User: The target is UPF0102 protein CLJ_B2665 from Clostridium botulinum.

Target sequence: MHYCNKDIGSFGETIAADYIKNSGYIILERNFRCKLGEIDIIAKDKNFIVFIEVKTRYGYIYGSPSEAINFRKQNKIYKTAQLYIIKKAIHNKFYFRFDVIEVILNTLNSNYSIKLIKNAFQI

Starting minibinder sequence: PPPPERETEFVTFFVRGGKKIAVLEIELADGDVARREEEIERPPEDVVRVLRRIRAILERQERRRQ

Here is the predicted structure of the unmutated complex.
Amino acid sequence: MHYCNKDIGSFGETIAADYIKNSGYIILERNFRCKLGEIDIIAKDKNFIVFIEVKTRYGYIYGSPSEAINFRKQNKIYKTAQLYIIKKAIHNKFYFRFDVIEVILNTLNSNYSIKLIKNAFQI
Amino acid sequence: PPPPERETEFVTFFVRGGKKIAVLEIELADGDVARREEEIERPPEDVVRVLRRIRAILERQERRRQ
């Protein structure tokens, strides 16, 4: 893929990770991949294991509405999360939740925005 | 505890006139919104403190509603 896009996504994930760590999340794993899909960040927030999708994009705060994660992507995240839960044998130990973090980088200056949507979708 | 309802928090960081500023917003599932603009010194820690205050205000309002 393009190095520029990869660098932007990696930067956005770092910003997202730092934000949630300071918010009290404990990051358990990053970039968990399997044949079914991938999850950008897996974290613990009290009694929840949280599966987190990070979206990074350029935009001006004023006119950039968040783009919803389509059902195909949600399904991939869900299936990947189920595999993680089985692999770690944690089914009956925690509650589970799906969060979305959108990092919006301003192209005109060094401003940026973080949007955290807790419990962004349910399956 | 029951599953959480959807909640959105939105934080914008910028520099204006040499000062570090954060605009912080929390939106609850019922549409209640709280918003603040704060000058900050240490962005990660100060933002968490401000968001905690905003969230406490919103949760207090929710409890009064029932």

Advisor: All structures and binding effects here are computed predictions that only experiments could confirm.

User: What does Phe10Gln do in the binder?

Advisor: Phe10, on the binder's first strand, rests against target Ser113 and Lys115. The edit is predicted to be tolerated, with no real gain, so the starting design stays. Glutamine keeps the Lys115 contact and hydrogen-bonds to Ser113, while binder Val11 gains contacts and Pro4 loses some. These changes may roughly cancel.

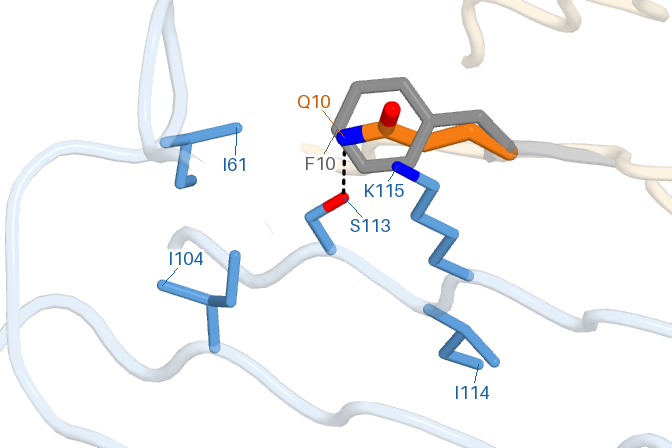
Phe10Gln near target Ser113 and Lys115, with the old side chain in gray, the new one in orange and target residues in blue. Dashes in these pictures mark polar contacts in a single prediction; the discussion ignores those that don't recur across predictions.

User: And Phe10Ile, replacing the same ring beside target Ser113 and Lys115?

Advisor: This mutant ranks about the same as the starting design and is not kept. Isoleucine touches only Lys115, while binder Thr12 settles against Ser113. The position does not seem to require an aromatic ring.

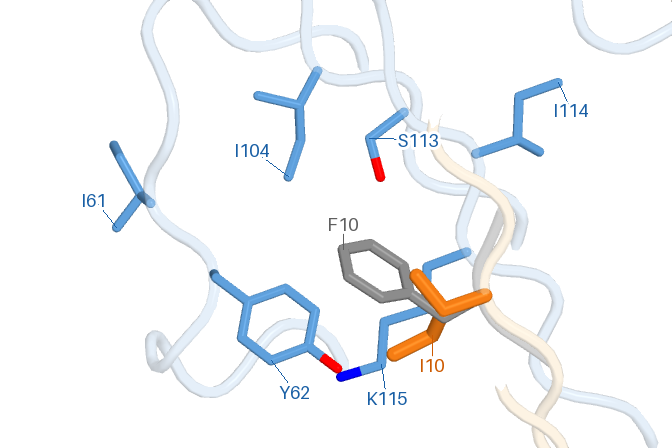
Phe10Ile with target Tyr62, Ser113 and Lys115.

User: What about Val11Trp, next along the strand?

Advisor: Binder Val11 lies against target Tyr19 and pairs its backbone with Ile114. Tryptophan is predicted to diminish binding. The mutant cannot be placed reliably on the target, so its contacts are unknown, but the large indole may not fit where valine sits.

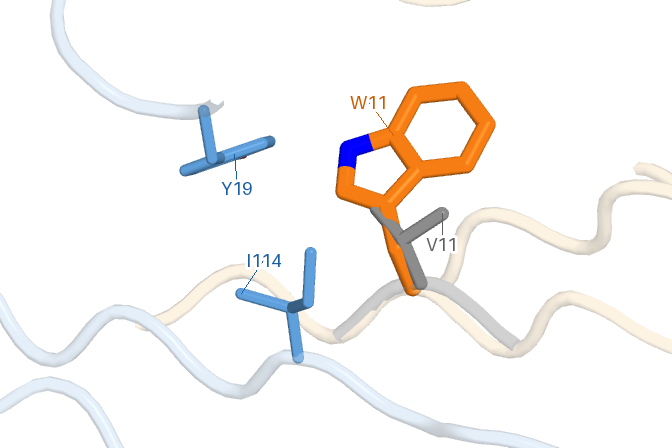
Val11Trp beside target Tyr19 and Ile114.

User: How does Thr12Asp fare?

Advisor: Thr12, on the same binder strand, hydrogen-bonds to target Ser113. Predicted affinity is lower with aspartate, and no dependable bound structure emerges. A charged group may be costly to bury here, and aspartate generally suits strands less well than threonine.

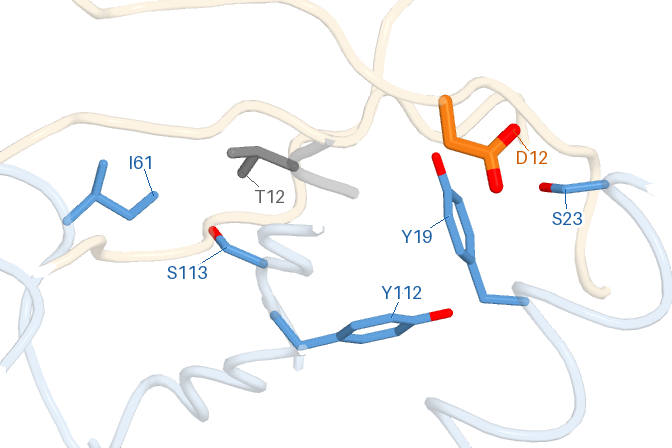
Thr12Asp laid onto the earlier design's pose, near target Ile61, Tyr112 and Ser113.

User: What happens with Pro44Phe?

Advisor: Pro44, in the binder's helix, touches only target Asn22. The edit is predicted to boost binding, and this mutant becomes the best design so far. Phenylalanine reaches Asp18, Tyr19 and Asn22 on a target helix as well as Tyr112 and Ile114 on a target strand. Binder Val48 also gains contact with target Ser23, while binder Leu51 eases away from Tyr19. The ring probably helps by filling the space between helix and strand and burying nonpolar surface.

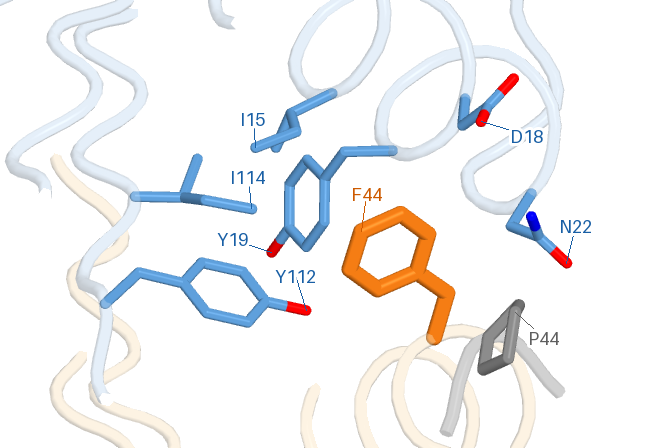
Pro44Phe among target Asp18, Tyr19, Asn22, Tyr112 and Ile114.

User: With Phe44 carried forward, what does Arg6Ile do?

Advisor: Arg6 sits in the loop before the binder's first strand and leans on target Ile117. Isoleucine is predicted to be severely damaging, and the binder's placement becomes uncertain. A hydrophobic neighbor is no guarantee that a hydrophobic replacement will suit; arginine's reach or flexibility may matter in this loop.

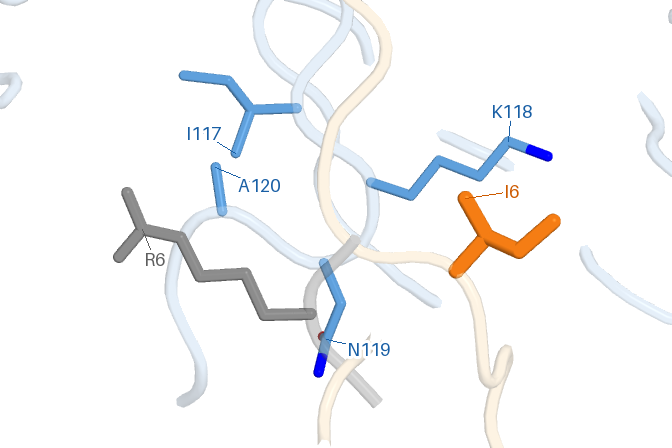
Arg6Ile superimposed on the earlier design's pose, with target Ile117, Lys118 and Asn119.

User: And Glu9Trp?

Advisor: In the best design so far, the binder's strand residue Glu9 hydrogen-bonds to target Tyr19, forms a salt bridge with Lys118, and both touches Leu116 and pairs with its backbone. The mutant ranks far worse. There is no trustworthy model of its interface, but tryptophan removes the carboxylate behind the side-chain bonds and may also crowd the site.

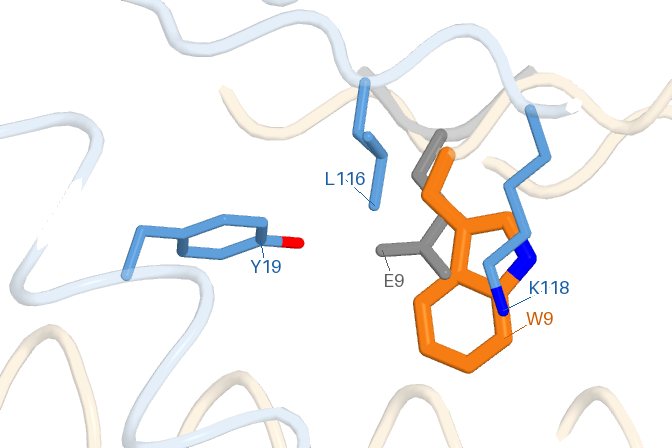
Glu9Trp with target Tyr19, Leu116 and Lys118.

User: What about Pro1Trp, at the binder's N-terminus?

Advisor: Pro1 rests on target Tyr95. Predicted affinity is essentially unchanged, so proline stays. Tryptophan meets the same tyrosine and finds no other partner, which suggests that its extra surface goes largely unused.

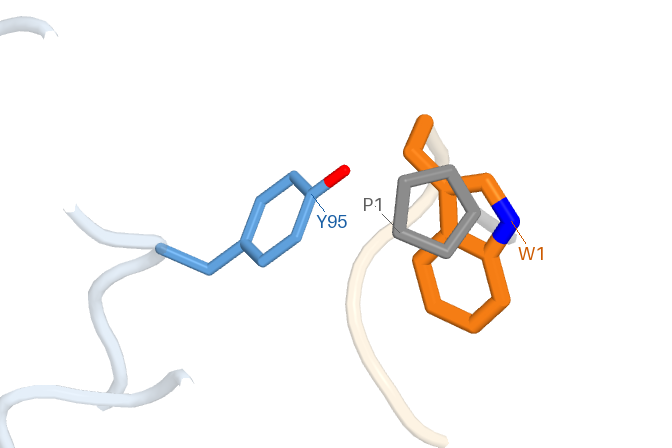
Pro1Trp beside target Tyr95, with the old binder laid onto the new pose.

User: How does Phe44Val compare with the best design so far?

Advisor: Binder Phe44 spans target Asp18, Tyr19, Asn22, Tyr112 and Ile114. Valine is predicted to destabilize the complex. It holds on to Tyr19 and Asn22 alone, so although hydrophobic, it appears too short to bridge across to the target strand.

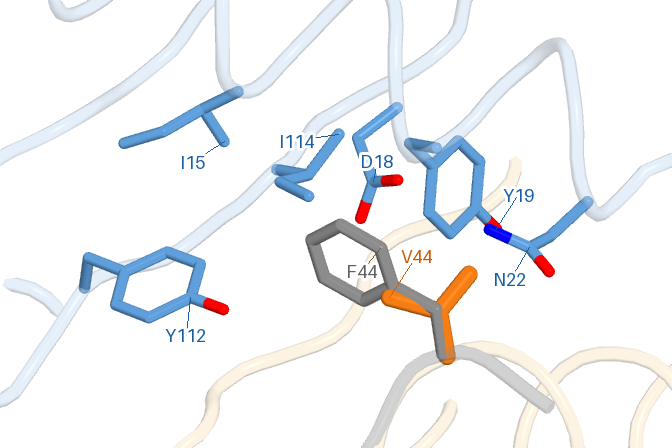
Phe44Val amid target Asp18, Tyr19, Asn22, Tyr112 and Ile114.

User: What does the charge reversal Glu7Lys do?

Advisor: Glu7, on the binder's first strand, makes a backbone hydrogen bond with target Lys118. The mutant ranks worse. That bond survives, and binder Val15 gains a backbone bond to target Asn111, but binder Glu9 loses its salt bridge and binder Val48 leaves target Ser23. A negative charge may be preferred this close to the positive Lys118.

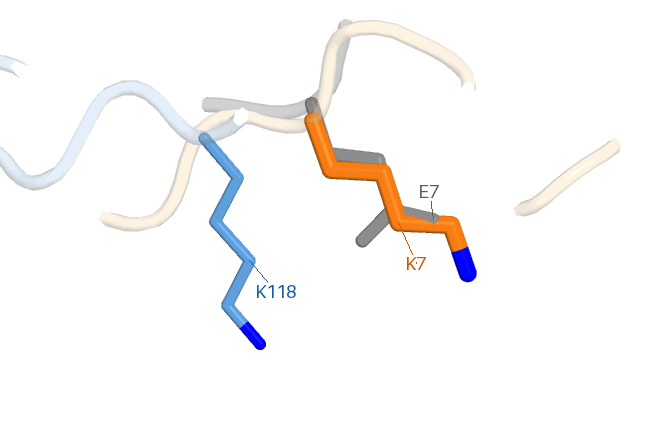
Glu7Lys next to target Lys118.

User: And Thr8Gln, one residue along?

Advisor: Binder Thr8 lies against target Lys115. Glutamine is predicted to diminish binding sharply, and the modelled complex is too uncertain to read contacts from. Threonine's branched side chain favors an extended backbone, so it may help hold this strand in shape for pairing.

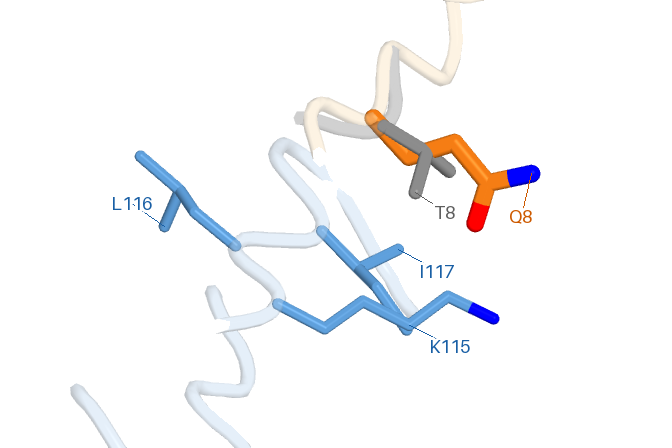
Thr8Gln alongside target Lys115, Leu116 and Ile117.

User: What happens with Glu7Leu?

Advisor: This replaces the binder glutamate whose backbone pairs with target Lys118. Predicted affinity is lower, and the bound arrangement is unresolved. Leucine and lysine both remove the negative charge and both rank below glutamate, consistent with a useful electrostatic attraction at this position.

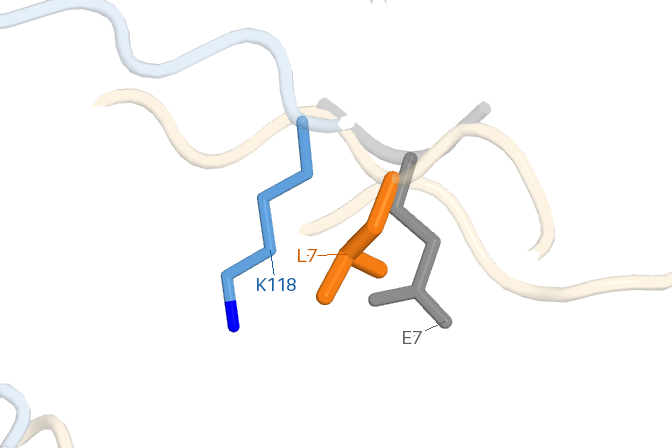
Glu7Leu near target Lys118.

User: How about Phe44Tyr?

Advisor: The binder's Phe44 ring sits between the target helix, at Asp18, Tyr19 and Asn22, and the target strand, at Tyr112 and Ile114. Adding a hydroxyl is predicted to be damaging, so phenylalanine remains. Tyrosine keeps the helix contacts but loses those to the strand, perhaps because its polar tip fits poorly there and shifts the ring.

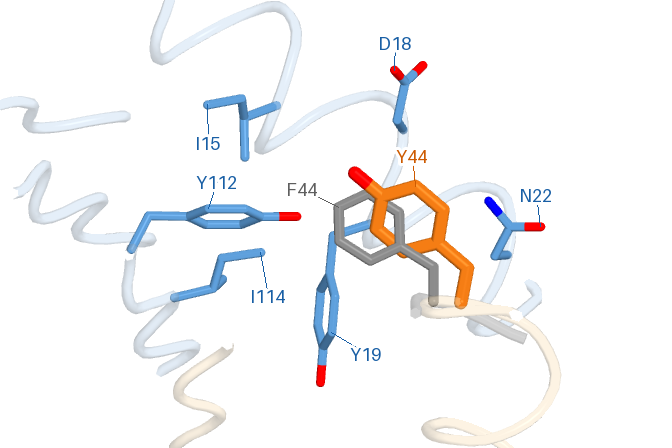
Phe44Tyr surrounded by target Asp18, Tyr19, Asn22, Tyr112 and Ile114.

User: What does Pro1Ile do?

Advisor: The binder's terminal proline touches target Tyr95, and the isoleucine mutant ranks worse. The Tyr95 contact persists, but binder Glu9 loses its salt bridge and binder Phe44 parts from target Tyr112. The local contacts explain neither these distant shifts nor why isoleucine differs from tryptophan.

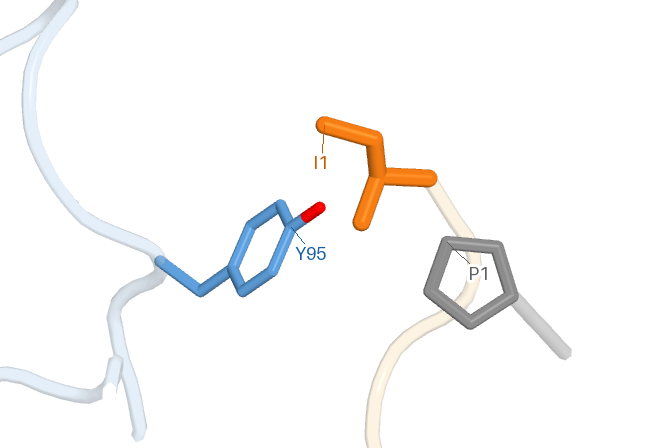
Pro1Ile at target Tyr95, with the old binder overlaid on the new pose.

User: And Leu51Phe, in the binder's helix?

Advisor: Leu51 only grazes target Tyr19 in the best design so far. The edit is predicted to be advantageous and is carried forward alongside Phe44. Phenylalanine also just brushes Tyr19, and the salt bridge from binder Glu9 to target Lys118 disappears, so the contacts do not account for the gain. That salt bridge seems dispensable.

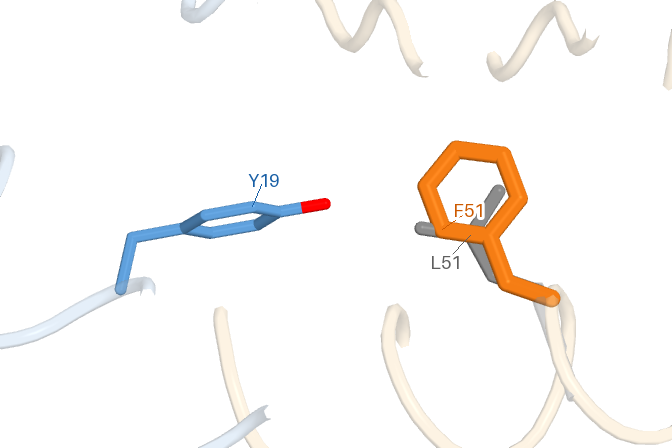
Leu51Phe near target Tyr19.

User: From there, what does Phe51Arg do?

Advisor: Binder Phe51 has only that marginal contact with target Tyr19. Arginine is predicted to stabilize the complex greatly, making this mutant the best design so far. It hydrogen-bonds to target Tyr19 and Ser23, probably because its long chain can bring a guanidinium donor to these hydroxyl-bearing residues.

The surrounding interface adjusts too. Binder Glu9 now leans on target Tyr19 instead of Leu116, binder Phe10 reaches the target loop at Tyr62 and Gly63, and binder Val48 loses target Asn22 and Ser23.

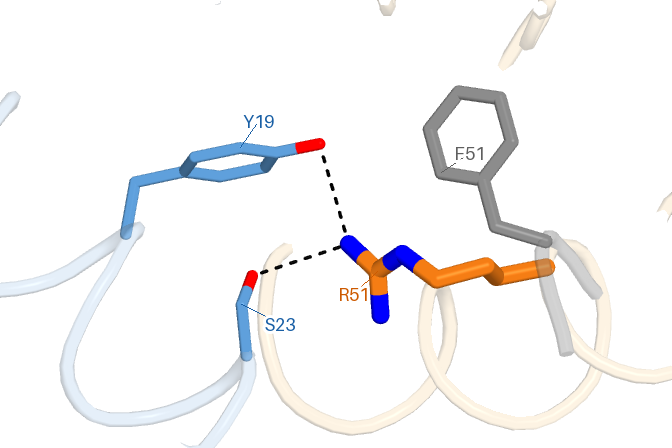
Phe51Arg with target Tyr19 and Ser23.

User: With Phe44 and Arg51 in place, how does Thr12Ser fare?

Advisor: Binder Thr12 now hydrogen-bonds to the backbone of target Ile61 and nestles against Ile61, Tyr62 and Ser113. Serine is predicted to be tolerated but brings no advantage, so threonine stays. Serine bonds to Ser113 instead, and binder Phe14 loses target Tyr62. Taken with the aspartate mutant, this suggests that a small, neutral hydroxyl side chain suits the site.

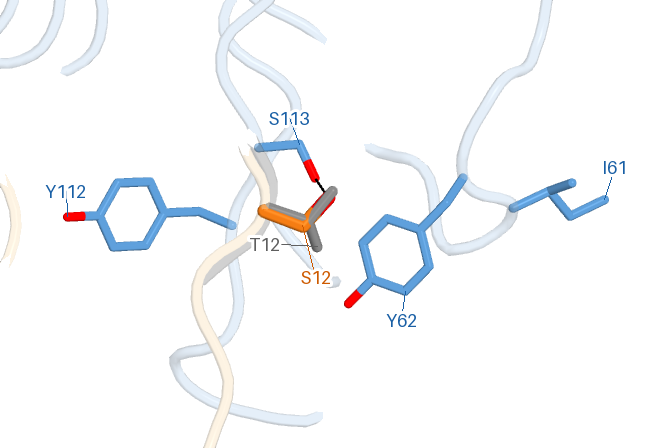
Thr12Ser among target Ile61, Tyr62, Tyr112 and Ser113.

User: What about Glu9Asp?

Advisor: Binder Glu9 both rests on and hydrogen-bonds to target Tyr19, while its backbone pairs with Leu116. Aspartate is predicted to diminish binding. The hydrogen bonds remain, but the packing against Tyr19 is gone. Charge alone seems insufficient, and glutamate's extra methylene probably gives a closer fit.

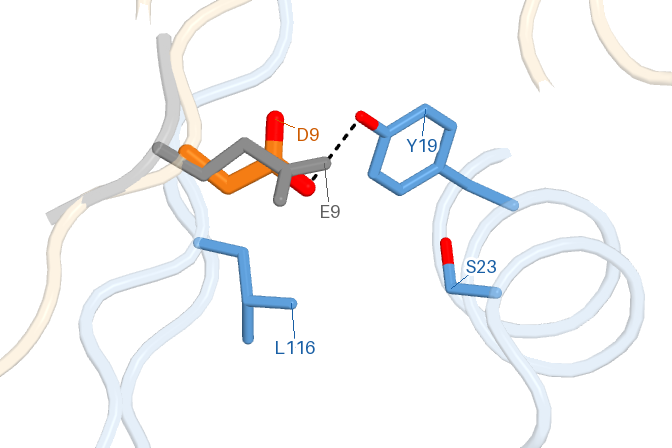
Glu9Asp beside target Tyr19, Ser23 and Leu116.

User: And Arg51Tyr?

Advisor: Binder Arg51 hydrogen-bonds to target Tyr19 and Ser23. Predicted affinity is far lower with tyrosine, so arginine is retained. Tyrosine makes neither bond and merely skims target Lys118. Among other shifts, binder Phe10 loses target Gly63, and binder Thr12 switches its hydrogen bond from target Ile61 to Ser113. A rigid ring apparently cannot reproduce arginine's reach and bonding geometry.

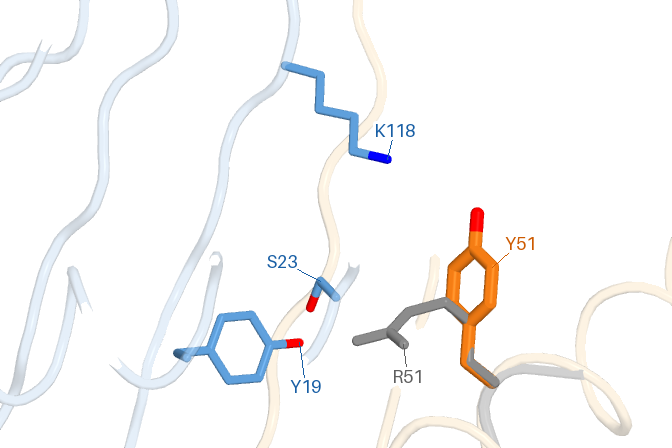
Arg51Tyr with target Tyr19, Ser23 and Lys118.

User: Which design is best overall?

Advisor: The binder carrying Pro44Phe + Leu51Arg, whose predicted affinity is far higher than the starting design's and whose interface is modelled with confidence.

Final sequence: PPPPERETEFVTFFVRGGKKIAVLEIELADGDVARREEEIERPFEDVVRVRRRIRAILERQERRRQ

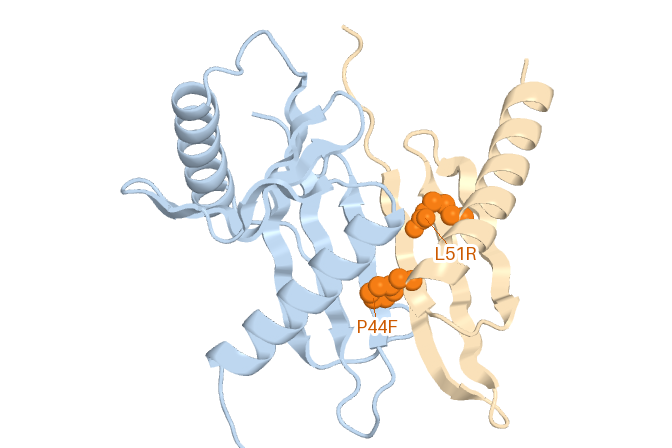
The whole final complex, with the target in pale blue, the binder in pale orange and the side chains from Pro44Phe + Leu51Arg as orange spheres.

User: What does this target want from a binder?

Advisor: The predictions favor a binder strand paired along the target's strand, with backbone hydrogen bonds from binder Glu7, Glu9, Val11 and Phe13 to target Lys118, Leu116, Ile114 and Tyr112, respectively. On the binder, they prefer an acidic residue at position 7, threonine at 8, the full length of glutamate at 9, a compact hydrophobic residue at 11 and a small hydroxyl residue at 12, with arginine at 6 in the preceding loop. Position 10 is more permissive, accepting glutamine or isoleucine.

The predicted gains come from the binder's helix, around target Tyr19. Position 44 favors a nonpolar aromatic ring that bridges the target's helix and strand, and position 51 favors arginine, a long donor that reaches target Tyr19 and Ser23.

The predictions argue against tryptophan at binder positions 9 and 11, aspartate at 9 and 12, isoleucine at 1 and 6, glutamine at 8, and losing the negative charge at 7. In the helix, they disfavor shrinking Phe44, giving it a hydroxyl, or trading Arg51 for an aromatic ring.